# A nanobody against an archaeal RelE/StbE toxin

The surface this nanobody covers has two parts: a β-strand whose backbone is open to hydrogen bonding, and a neighbouring pair of helices that mix hydrophobic side chains with polar and charged ones. It belongs to an archaeal mRNA interferase of the RelE/StbE family, the toxin of a type II toxin-antitoxin system.

Target sequence: MMNWEISVTEEFSKQFKKHRKDGEFVKALDRKIERLKENPHSVGDRLSGNLHGYKSTRITGKLRLIFKIVLDKNEVQLTAIDHRKFDYDRFNFT

Starting nanobody: QVQLVESGGGSAQPGGSLRLSCAVSGSISLIEYVGWFRQAPGKQRELVARIISSGGSINYADSVKGRFTISRDNGWNTVYLQSNSLKPEDSAVYYCNVETFFSRGGDDNNYWGQGTQVTVSS

Predicted structure:
């Protein structure tokens, strides 16, 4: 079974650091990343509208991981960690 | 487990070019940055260039902007530093670096290669 590569954006990095000392959050995120490496299509739900092409999955509480599957690179790009009040400007990350 | 192997160092004349390569292998936790540092004798190790793992954000030291270019191939197997318009001040040991989000037990979250010498004649 082919493993997917994981990459991150600056926004993801910024948001992760807000939660990096939360052991439950870090452990939950790590489990999600392992699932994404195995089969990202089976994780989370597709988003619609302006977020078309992205998926989200719960980490802990109201915190969700926003990610994109980059098929031609066999890669999952972690783009944001967000509360339910997601802001469109946060998807302009590279 | 994690291996960083630099190559491409050597001697150059002022105004010359060198292309440094870093082969990255092994089982690495979540990578934040990949980049290059350098250390000249009697000086502290300094950042030269680093790139976020998605490829969208790059940071250069002011002293190398416009002269050096960091890039990668797919899957982060190889990271390059194209070093143009070299100056004697660029002489140093150049180290490949991977920075991760996690450090086990609060330890160092950075992985380093053994370094490659760049010498620019005066």
């Amino acid at each position: 079974m082919m493993n997917w590569e994981i990459s991150v954006t600056e926004e993801f990095s910024k948001q992760f650091k807000k939660h990096r000392k939360d052991g439950e959050f870090v452990k939950a995120l790590d489990r999600k990343i392992e699932r994404l490496k195995e089969n990202p299509h089976s994780v989370g739900d597709r988003l619609s509208g302006n977020l078309h092409g992205y998926k989200s999955t719960r980490i802990t509480g109201k915190l969700r991981l926003i990610f994109k599957i980059v098929l031609d690179k066999n890669e999952v790009q972690l783009t944001a960690i967000d509360h339910r009040k997601f802001d469109y400007d946060r998807f302009n990350f590279t | 487990q994690v291996q960083l192997v630099e190559s491409g160092g050597g001697s150059a004349q002022p105004g010359g070019s060198l292309r440094l390569s870093c082969a990255v292998s092994g089982s690495i936790s979540l990578i934040e940055y990949v980049g290059w540092f350098r250390q000249a004798p009697g000086k502290q190790r300094e950042l030269v260039a680093r790139i976020i793992s998605s490829g969208g954000s790059i940071n250069y030291a002011d002293s190398v902007k416009g002269r050096f270019t960091i890039s990668r191939d797919n899957g982060w197997n190889t990271v390059y530093l194209q070093s143009n318009s070299l100056k004697p001040e660029d002489s140093a040991v150049y180290y490949c670096n991977v920075e991760t989000f996690f450090s086990r037990g609060g330890d160092d979250n950075n992985y380093w290669g053994q370094g490659t010498q760049v010498t620019v004649s005066s």

All structures here are computed, and the effect of each edit is inferred from how a prediction rates the interface, with nothing measured. Each mutant is made from the best design so far, called the reference, and compared with it.

At the start, the binder's CDR2 loop lies along the target from Ser7 to Glu10. CDR1 reaches both strand and helices, while CDR3 sets two phenylalanines against the target's Phe16.

## The three loops across strand and helices

The first mutant combines L30I in CDR1 with S53R in CDR2 and is predicted to destabilize the complex severely. In the reference, the binder's Leu30 nestles among the target's Ile6, Val8, Phe12 and Ile33, while its Ser53 rests against target Ser7 and hydrogen bonds to the backbone of Val8. The mutant cannot be placed reliably. Isoleucine branches closer to the backbone and arginine is far longer than serine, so either could spoil the fit.

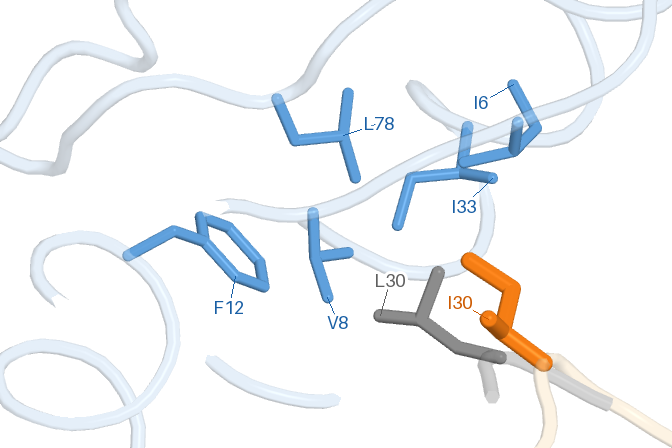
L30I beside target Ile6, Val8, Phe12, Ile33 and Leu78, with the old side chain gray, the new one orange and the target's residues blue. Only one of the repeated predictions is pictured each time, with dashes for its possible hydrogen bonds; the text counts only contacts that most of the models share.

S103L, in CDR3, is expected to give a stronger binder and becomes the reference. The serine has no consistent partner, and the leucine only grazes the target's Arg20. Extra hydrophobic surface near the helices may help, but so faint a contact does not explain the gain.

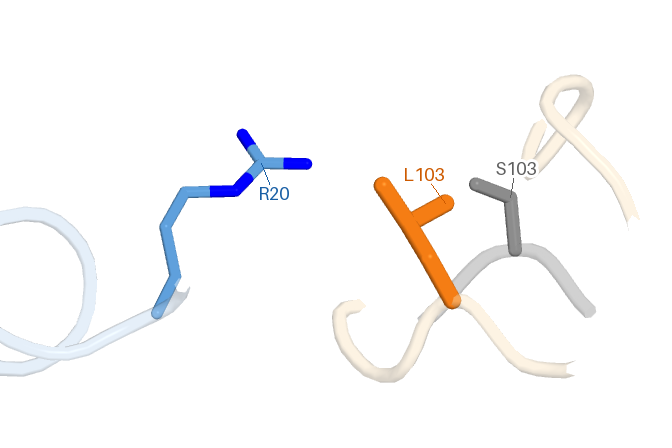
S103L with target Arg20.

Together, E32A in CDR1 and I52V in CDR2 are predicted to stabilize the complex, and both are carried forward. The binder's Glu32 gives up a hydrogen bond to target Ser13, leaving an alanine that just brushes Val8. At binder position 52, the smaller valine still meets target Val8 and Thr9 but no longer Glu10, which also loses its hydrogen bond from the binder's Ser57.

Meanwhile, the binder's Tyr33 picks up a hydrogen bond to target Ser13, and its Phe101 trades Val8 for Lys17. In this new reference, the binder's Leu103 lies against target Phe16, Val26 and Asp30. Smaller side chains may let the loops settle better, though neither edit can be credited alone.

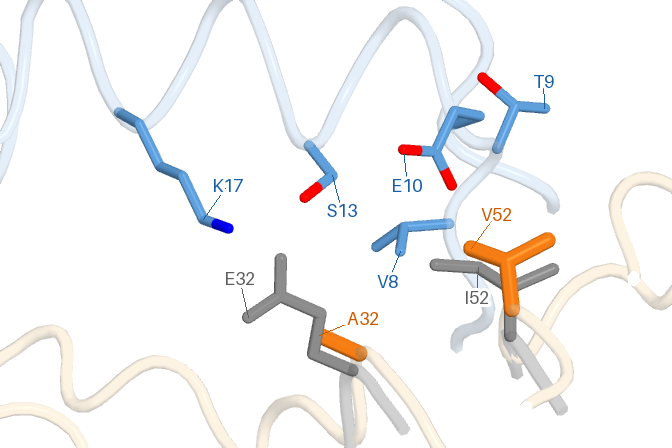
I52V and E32A with target Val8, Thr9, Glu10, Ser13 and Lys17.

## The strand and the helix beside it

G56S, in CDR2, leaves the predicted stability about the same, so the reference keeps its glycine. That glycine makes no lasting contact, and serine merely skims the target's Thr9 and Glu10, apparently adding little.

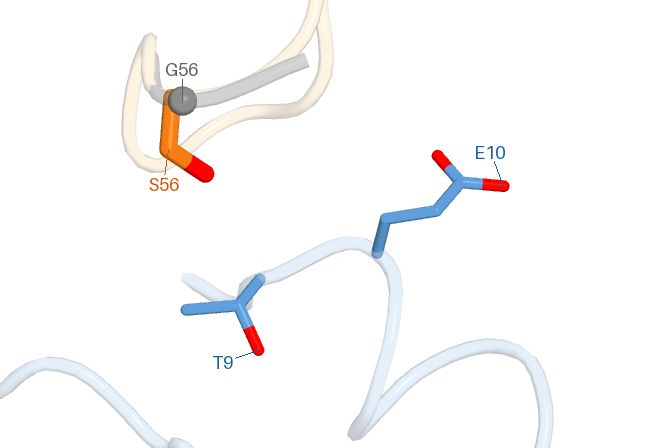
G56S near target Thr9 and Glu10.

With S53W, the nanobody is expected to be a far weaker binder. The small CDR2 serine fits against target Ser7 while bonding to the backbone of Val8, and the tryptophan mutant has no trustworthy pose. There is probably no room for an indole ring so close to the strand.

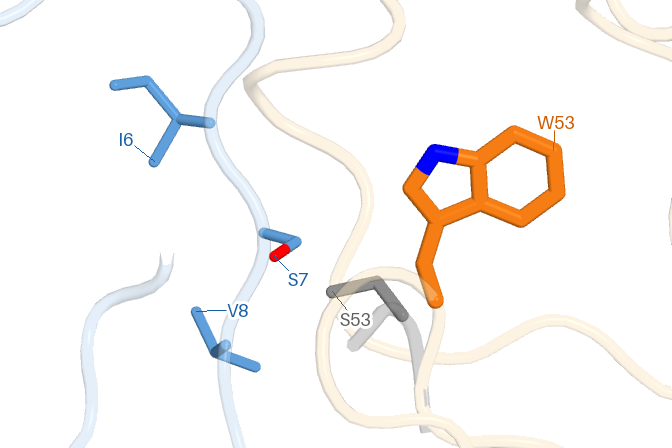
S53W laid onto the reference pose, with target Ile6, Ser7 and Val8.

F101W, in CDR3, is predicted to destabilize the complex greatly. The binder's Phe101 lies along a target helix, across Ser13, Phe16 and Lys17. With tryptophan, no dependable arrangement emerges, so there are no new contacts to inspect. Both residues are aromatic, which suggests that ring size and shape matter here.

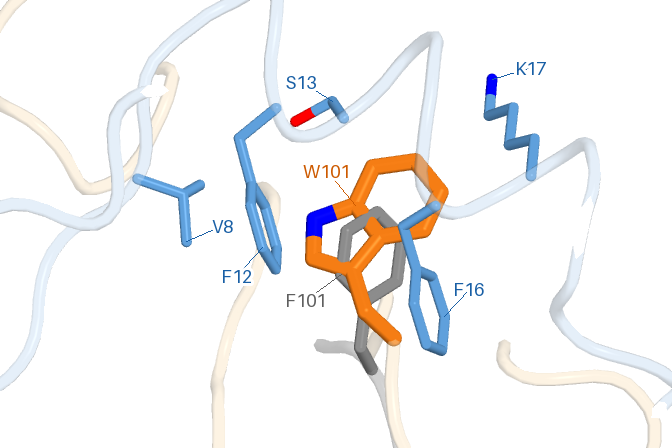
F101W with target Val8, Phe12, Ser13, Phe16 and Lys17.

Back in CDR2, the S53Y mutant is expected to be a much weaker binder. Tyrosine keeps a hydroxyl but carries it at the far end of a ring, where it is unlikely to reproduce serine's bond to the backbone of target Val8. The pose is again uncertain, as with arginine and tryptophan, pointing to a size limit at this position.

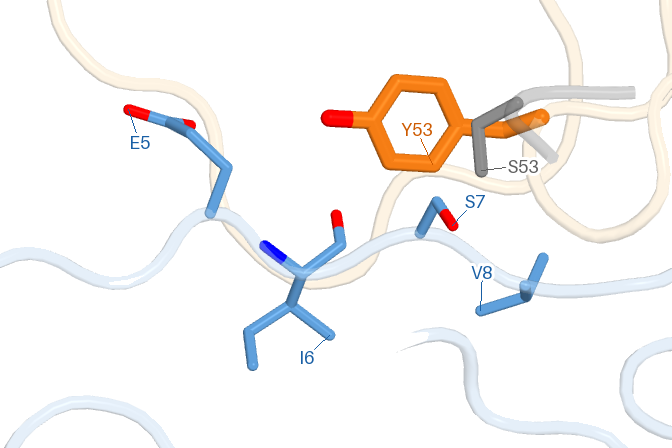
S53Y laid onto the reference pose, with target Glu5, Ile6, Ser7 and Val8.

Pairing S54V in CDR2 with L103S in CDR3 is predicted to destabilize the complex sharply. The binder's Ser54 hydrogen bonds to the main chain of target Val8, partly through its own backbone, and touches Thr9 and Gln77. Valine sits against Val8 and Glu10 without those bonds. The pose shifts, and the binder's Tyr33 loses its hydrogen bonds to target Glu10 and Ser13. Serine at binder position 103 also forfeits leucine's hold on the helices, so both edits may contribute.

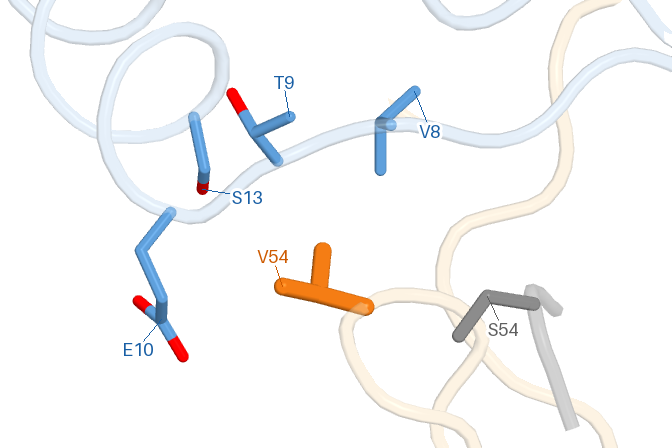
S54V with target Val8, Thr9, Glu10 and Ser13, the old binder laid onto the new pose.

## CDR3 and the helical face

F101S with L103A is expected to yield a weaker binder. Serine at binder position 101 retains only target Phe16 among the ring's partners, and alanine at 103 loses leucine's contacts with Phe16, Val26 and Asp30. The binder's Phe102 moves onto target Phe16 and Val26, but this seems not to make up for the hydrophobic surface removed.

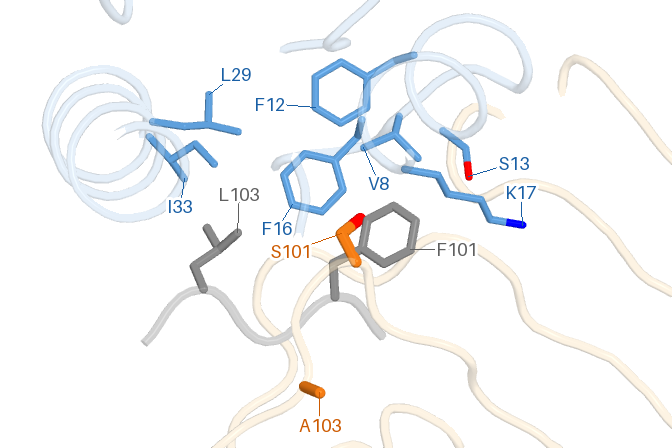
F101S and L103A with target Val8, Phe12, Ser13, Phe16, Lys17, Leu29 and Ile33.

The combination of L103S and G106A is predicted to destabilize the complex. Binder position 106 has no regular partner as glycine or alanine, while serine at 103 again lets go of the helices. The binder's Phe102 fills in, and its Phe101 slips from target Lys17 toward Val8. Losing leucine is the likelier cause, although alanine could also restrict the loop.

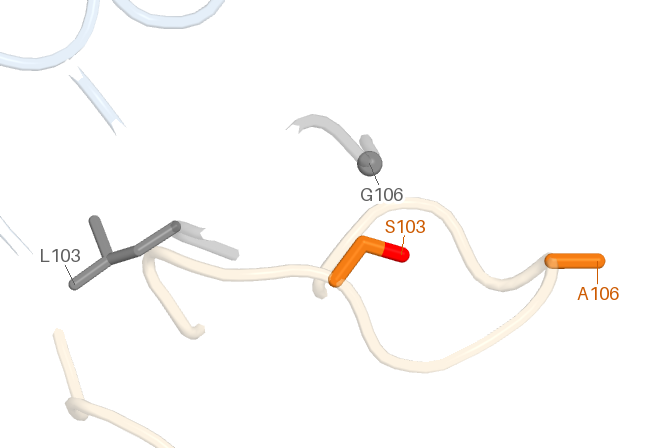
L103S and G106A, the old binder laid onto the new pose, with no target residue close enough to draw.

F102P is predicted to stabilize the complex and joins the reference. By this stage the binder's Phe102 only brushes target Arg20, and proline makes similarly light contact with Phe16 and Val26. The contacts alone do not account for the improvement. Because proline restricts backbone rotation, it may hold its neighbours, Phe101 and Leu103, in a shape that suits the helices.

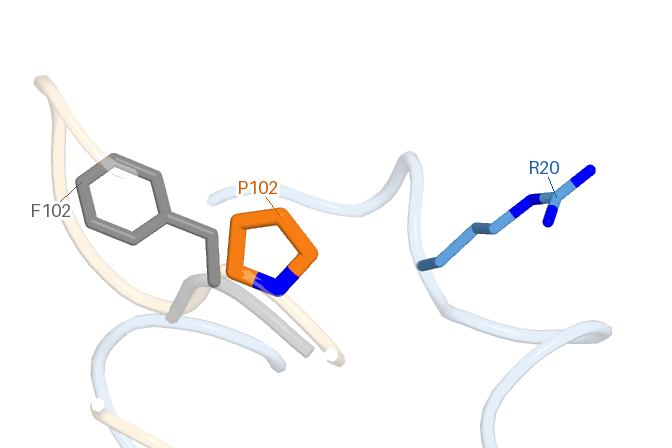
F102P with target Arg20.

Further along CDR3, D108E is expected to make the binder neither stronger nor weaker, and aspartate stays. The edit lengthens the side chain while preserving its charge, and neither version engages the target consistently.

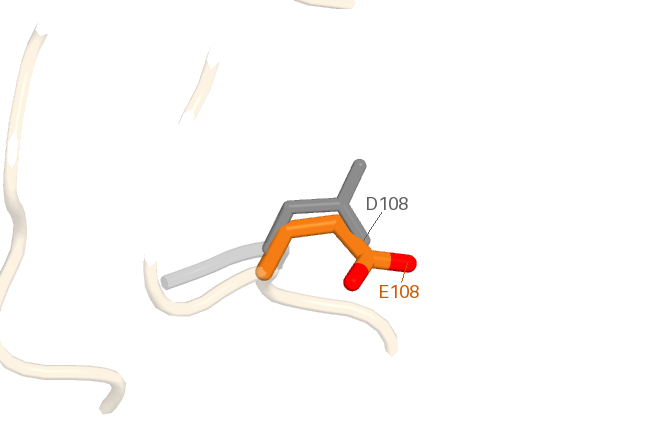
D108E, with no target residue near enough to be shown.

## Polar and hydrophobic partners on the helices

Y33I, in CDR1, is expected to produce a far weaker binder. The binder's Tyr33 both leans on and hydrogen bonds to target Glu10 and Ser13. Isoleucine, shorter and without a hydroxyl, holds neither. Salt bridges appear from binder Arg50 to target Glu10 and from binder Glu99 to target Lys17, but they evidently do not compensate.

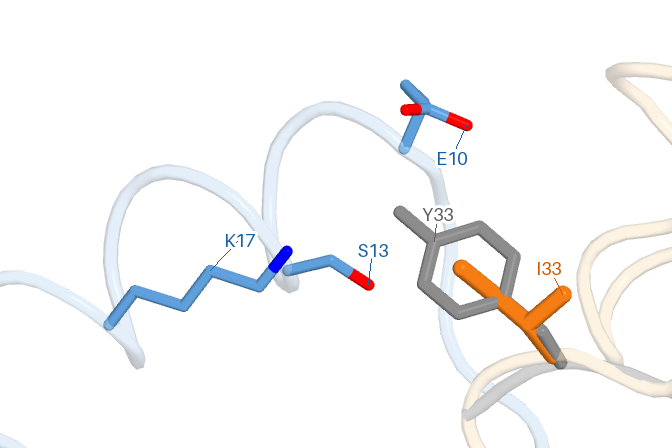
Y33I with target Glu10, Ser13 and Lys17.

In CDR3, L103E plus R104G is predicted to destabilize the complex. Glutamate abandons leucine's contacts with target Phe16 and Val26 and hovers by Asp30, a like charge. The binder's Arg104 forms salt bridges to target Asp30 and Glu34 in the reference, whereas glycine offers only a backbone hydrogen bond to Asp30. The binder's Leu30 also loses target Phe12 and Ile33. Both edits make the loop more negative, which probably suits this acidic stretch poorly.

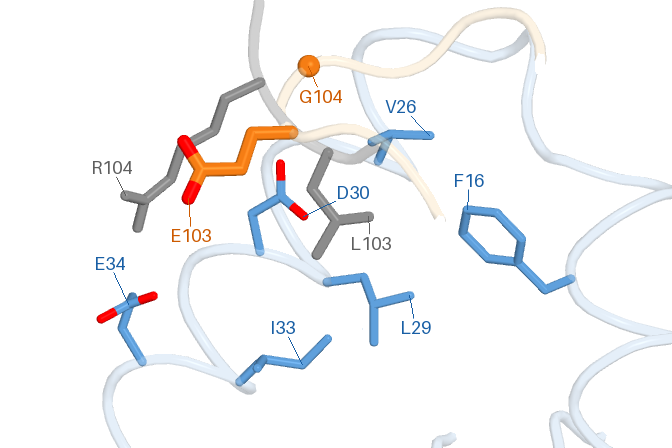
L103E and R104G with target Phe16, Val26, Leu29, Asp30, Ile33 and Glu34.

A weaker binder is also expected from L103Y alone. Tyrosine keeps contact with target Asp30 but not with Phe16 or Val26. Elsewhere, the binder's Leu30 parts from target Phe12 and Ile33, and its Phe101 from Lys17. The long, flat ring may fit this patch less well than leucine and disturb the packing around it.

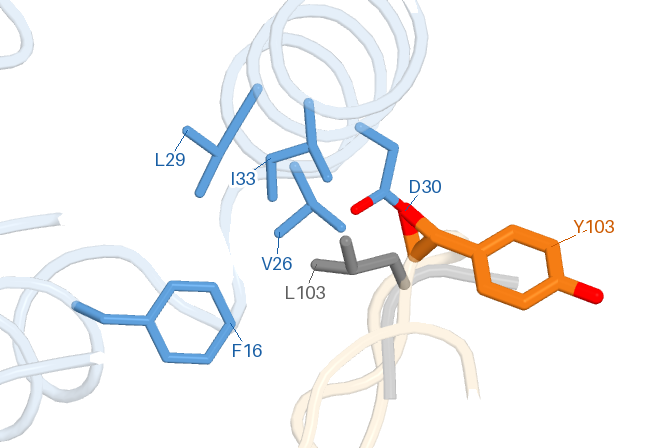
L103Y with target Phe16, Val26, Leu29, Asp30 and Ile33.

Y33W is predicted to destabilize the complex, though less than isoleucine at the same CDR1 position. Tryptophan still lies against target Glu10, which gains a hydrogen bond from the binder's Ser57, but tyrosine's own bonds to Glu10 and Ser13 are gone. An aromatic ring seems to do part of the job, with a well-placed hydroxyl needed for the rest.

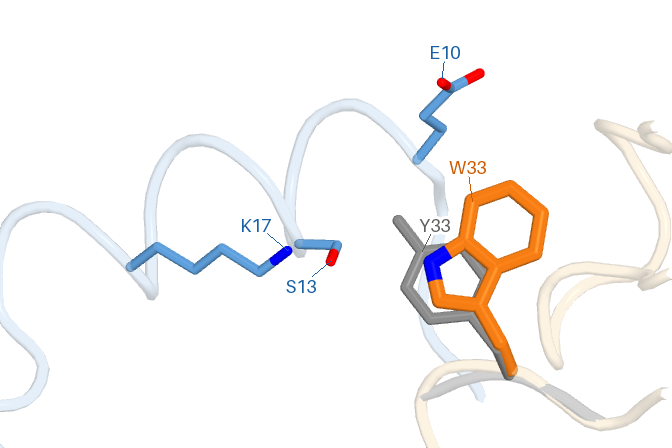
Y33W with target Glu10, Ser13 and Lys17.

The CDR3 mutant R104Y is expected to be a weaker binder. Like arginine, tyrosine rests against target Asp30, but it cannot form the salt bridges to Asp30 and Glu34. A new bridge from binder Glu99 to target Lys17 does not offset the loss. This single edit suggests that the positive charge itself is valuable.

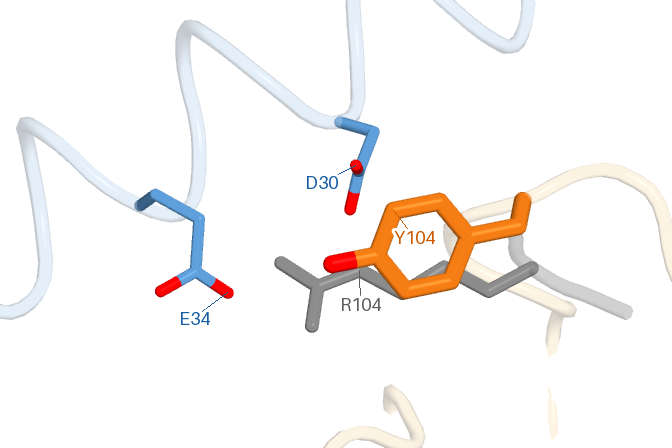
R104Y with target Asp30 and Glu34.

Combining G56W in CDR2 with L103M in CDR3 is predicted to destabilize the complex heavily. Tryptophan gives binder position 56 contacts with target Thr9 and Gln77, including a hydrogen bond to the latter. Methionine keeps leucine's target partners and adds Leu29, and the binder's Arg50 and Glu99 gain salt bridges. Against this, binder Leu30 loses target Ile33, and binder Arg104 no longer lies snugly against Asp30. These contacts do not explain so large a drop, and the two edits cannot be separated.

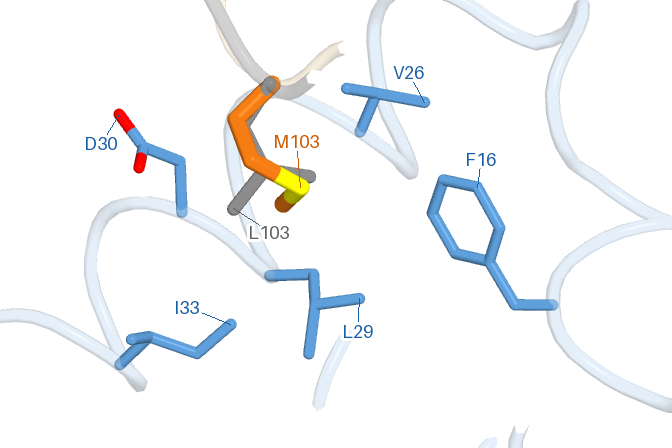
L103M with target Phe16, Val26, Leu29, Asp30 and Ile33.

## The whole interface

The best design carries E32A, I52V, F102P and S103L, and is expected to be a much stronger binder than the starting nanobody.

Final sequence: QVQLVESGGGSAQPGGSLRLSCAVSGSISLIAYVGWFRQAPGKQRELVARIVSSGGSINYADSVKGRFTISRDNGWNTVYLQSNSLKPEDSAVYYCNVETFPLRGGDDNNYWGQGTQVTVSS

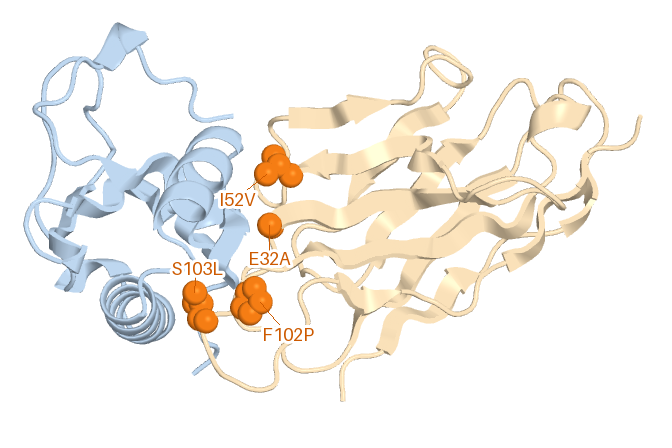
The final complex, with the target pale blue, the binder pale orange and the side chains that differ from the start as orange spheres.

Along the target's strand, the predictions favor small polar residues: serines at binder positions 53 and 54, bonded to the backbone of target Val8. In CDR1 they favor Tyr33, which hydrogen bonds to target Glu10 and Ser13. The binder's Leu30 occupies the hydrophobic patch between strand and helices, though it is never edited alone, and its smaller Ala32 and Val52 are favored as a pair.

On the helices, the preferred CDR3 has Phe101 and Leu103 around the target's Phe16, a proline between them, and a positively charged Arg104 facing target Asp30 and Glu34.

The predictions argue against bulk at binder position 53, a larger ring at 101, a tiny or aromatic residue at 103, and giving up the hydrogen bonds at 33 or the charge at 104. They favor side chains sized to each patch, with hydrogen bonds at the strand and hydrophobic contact on the helices.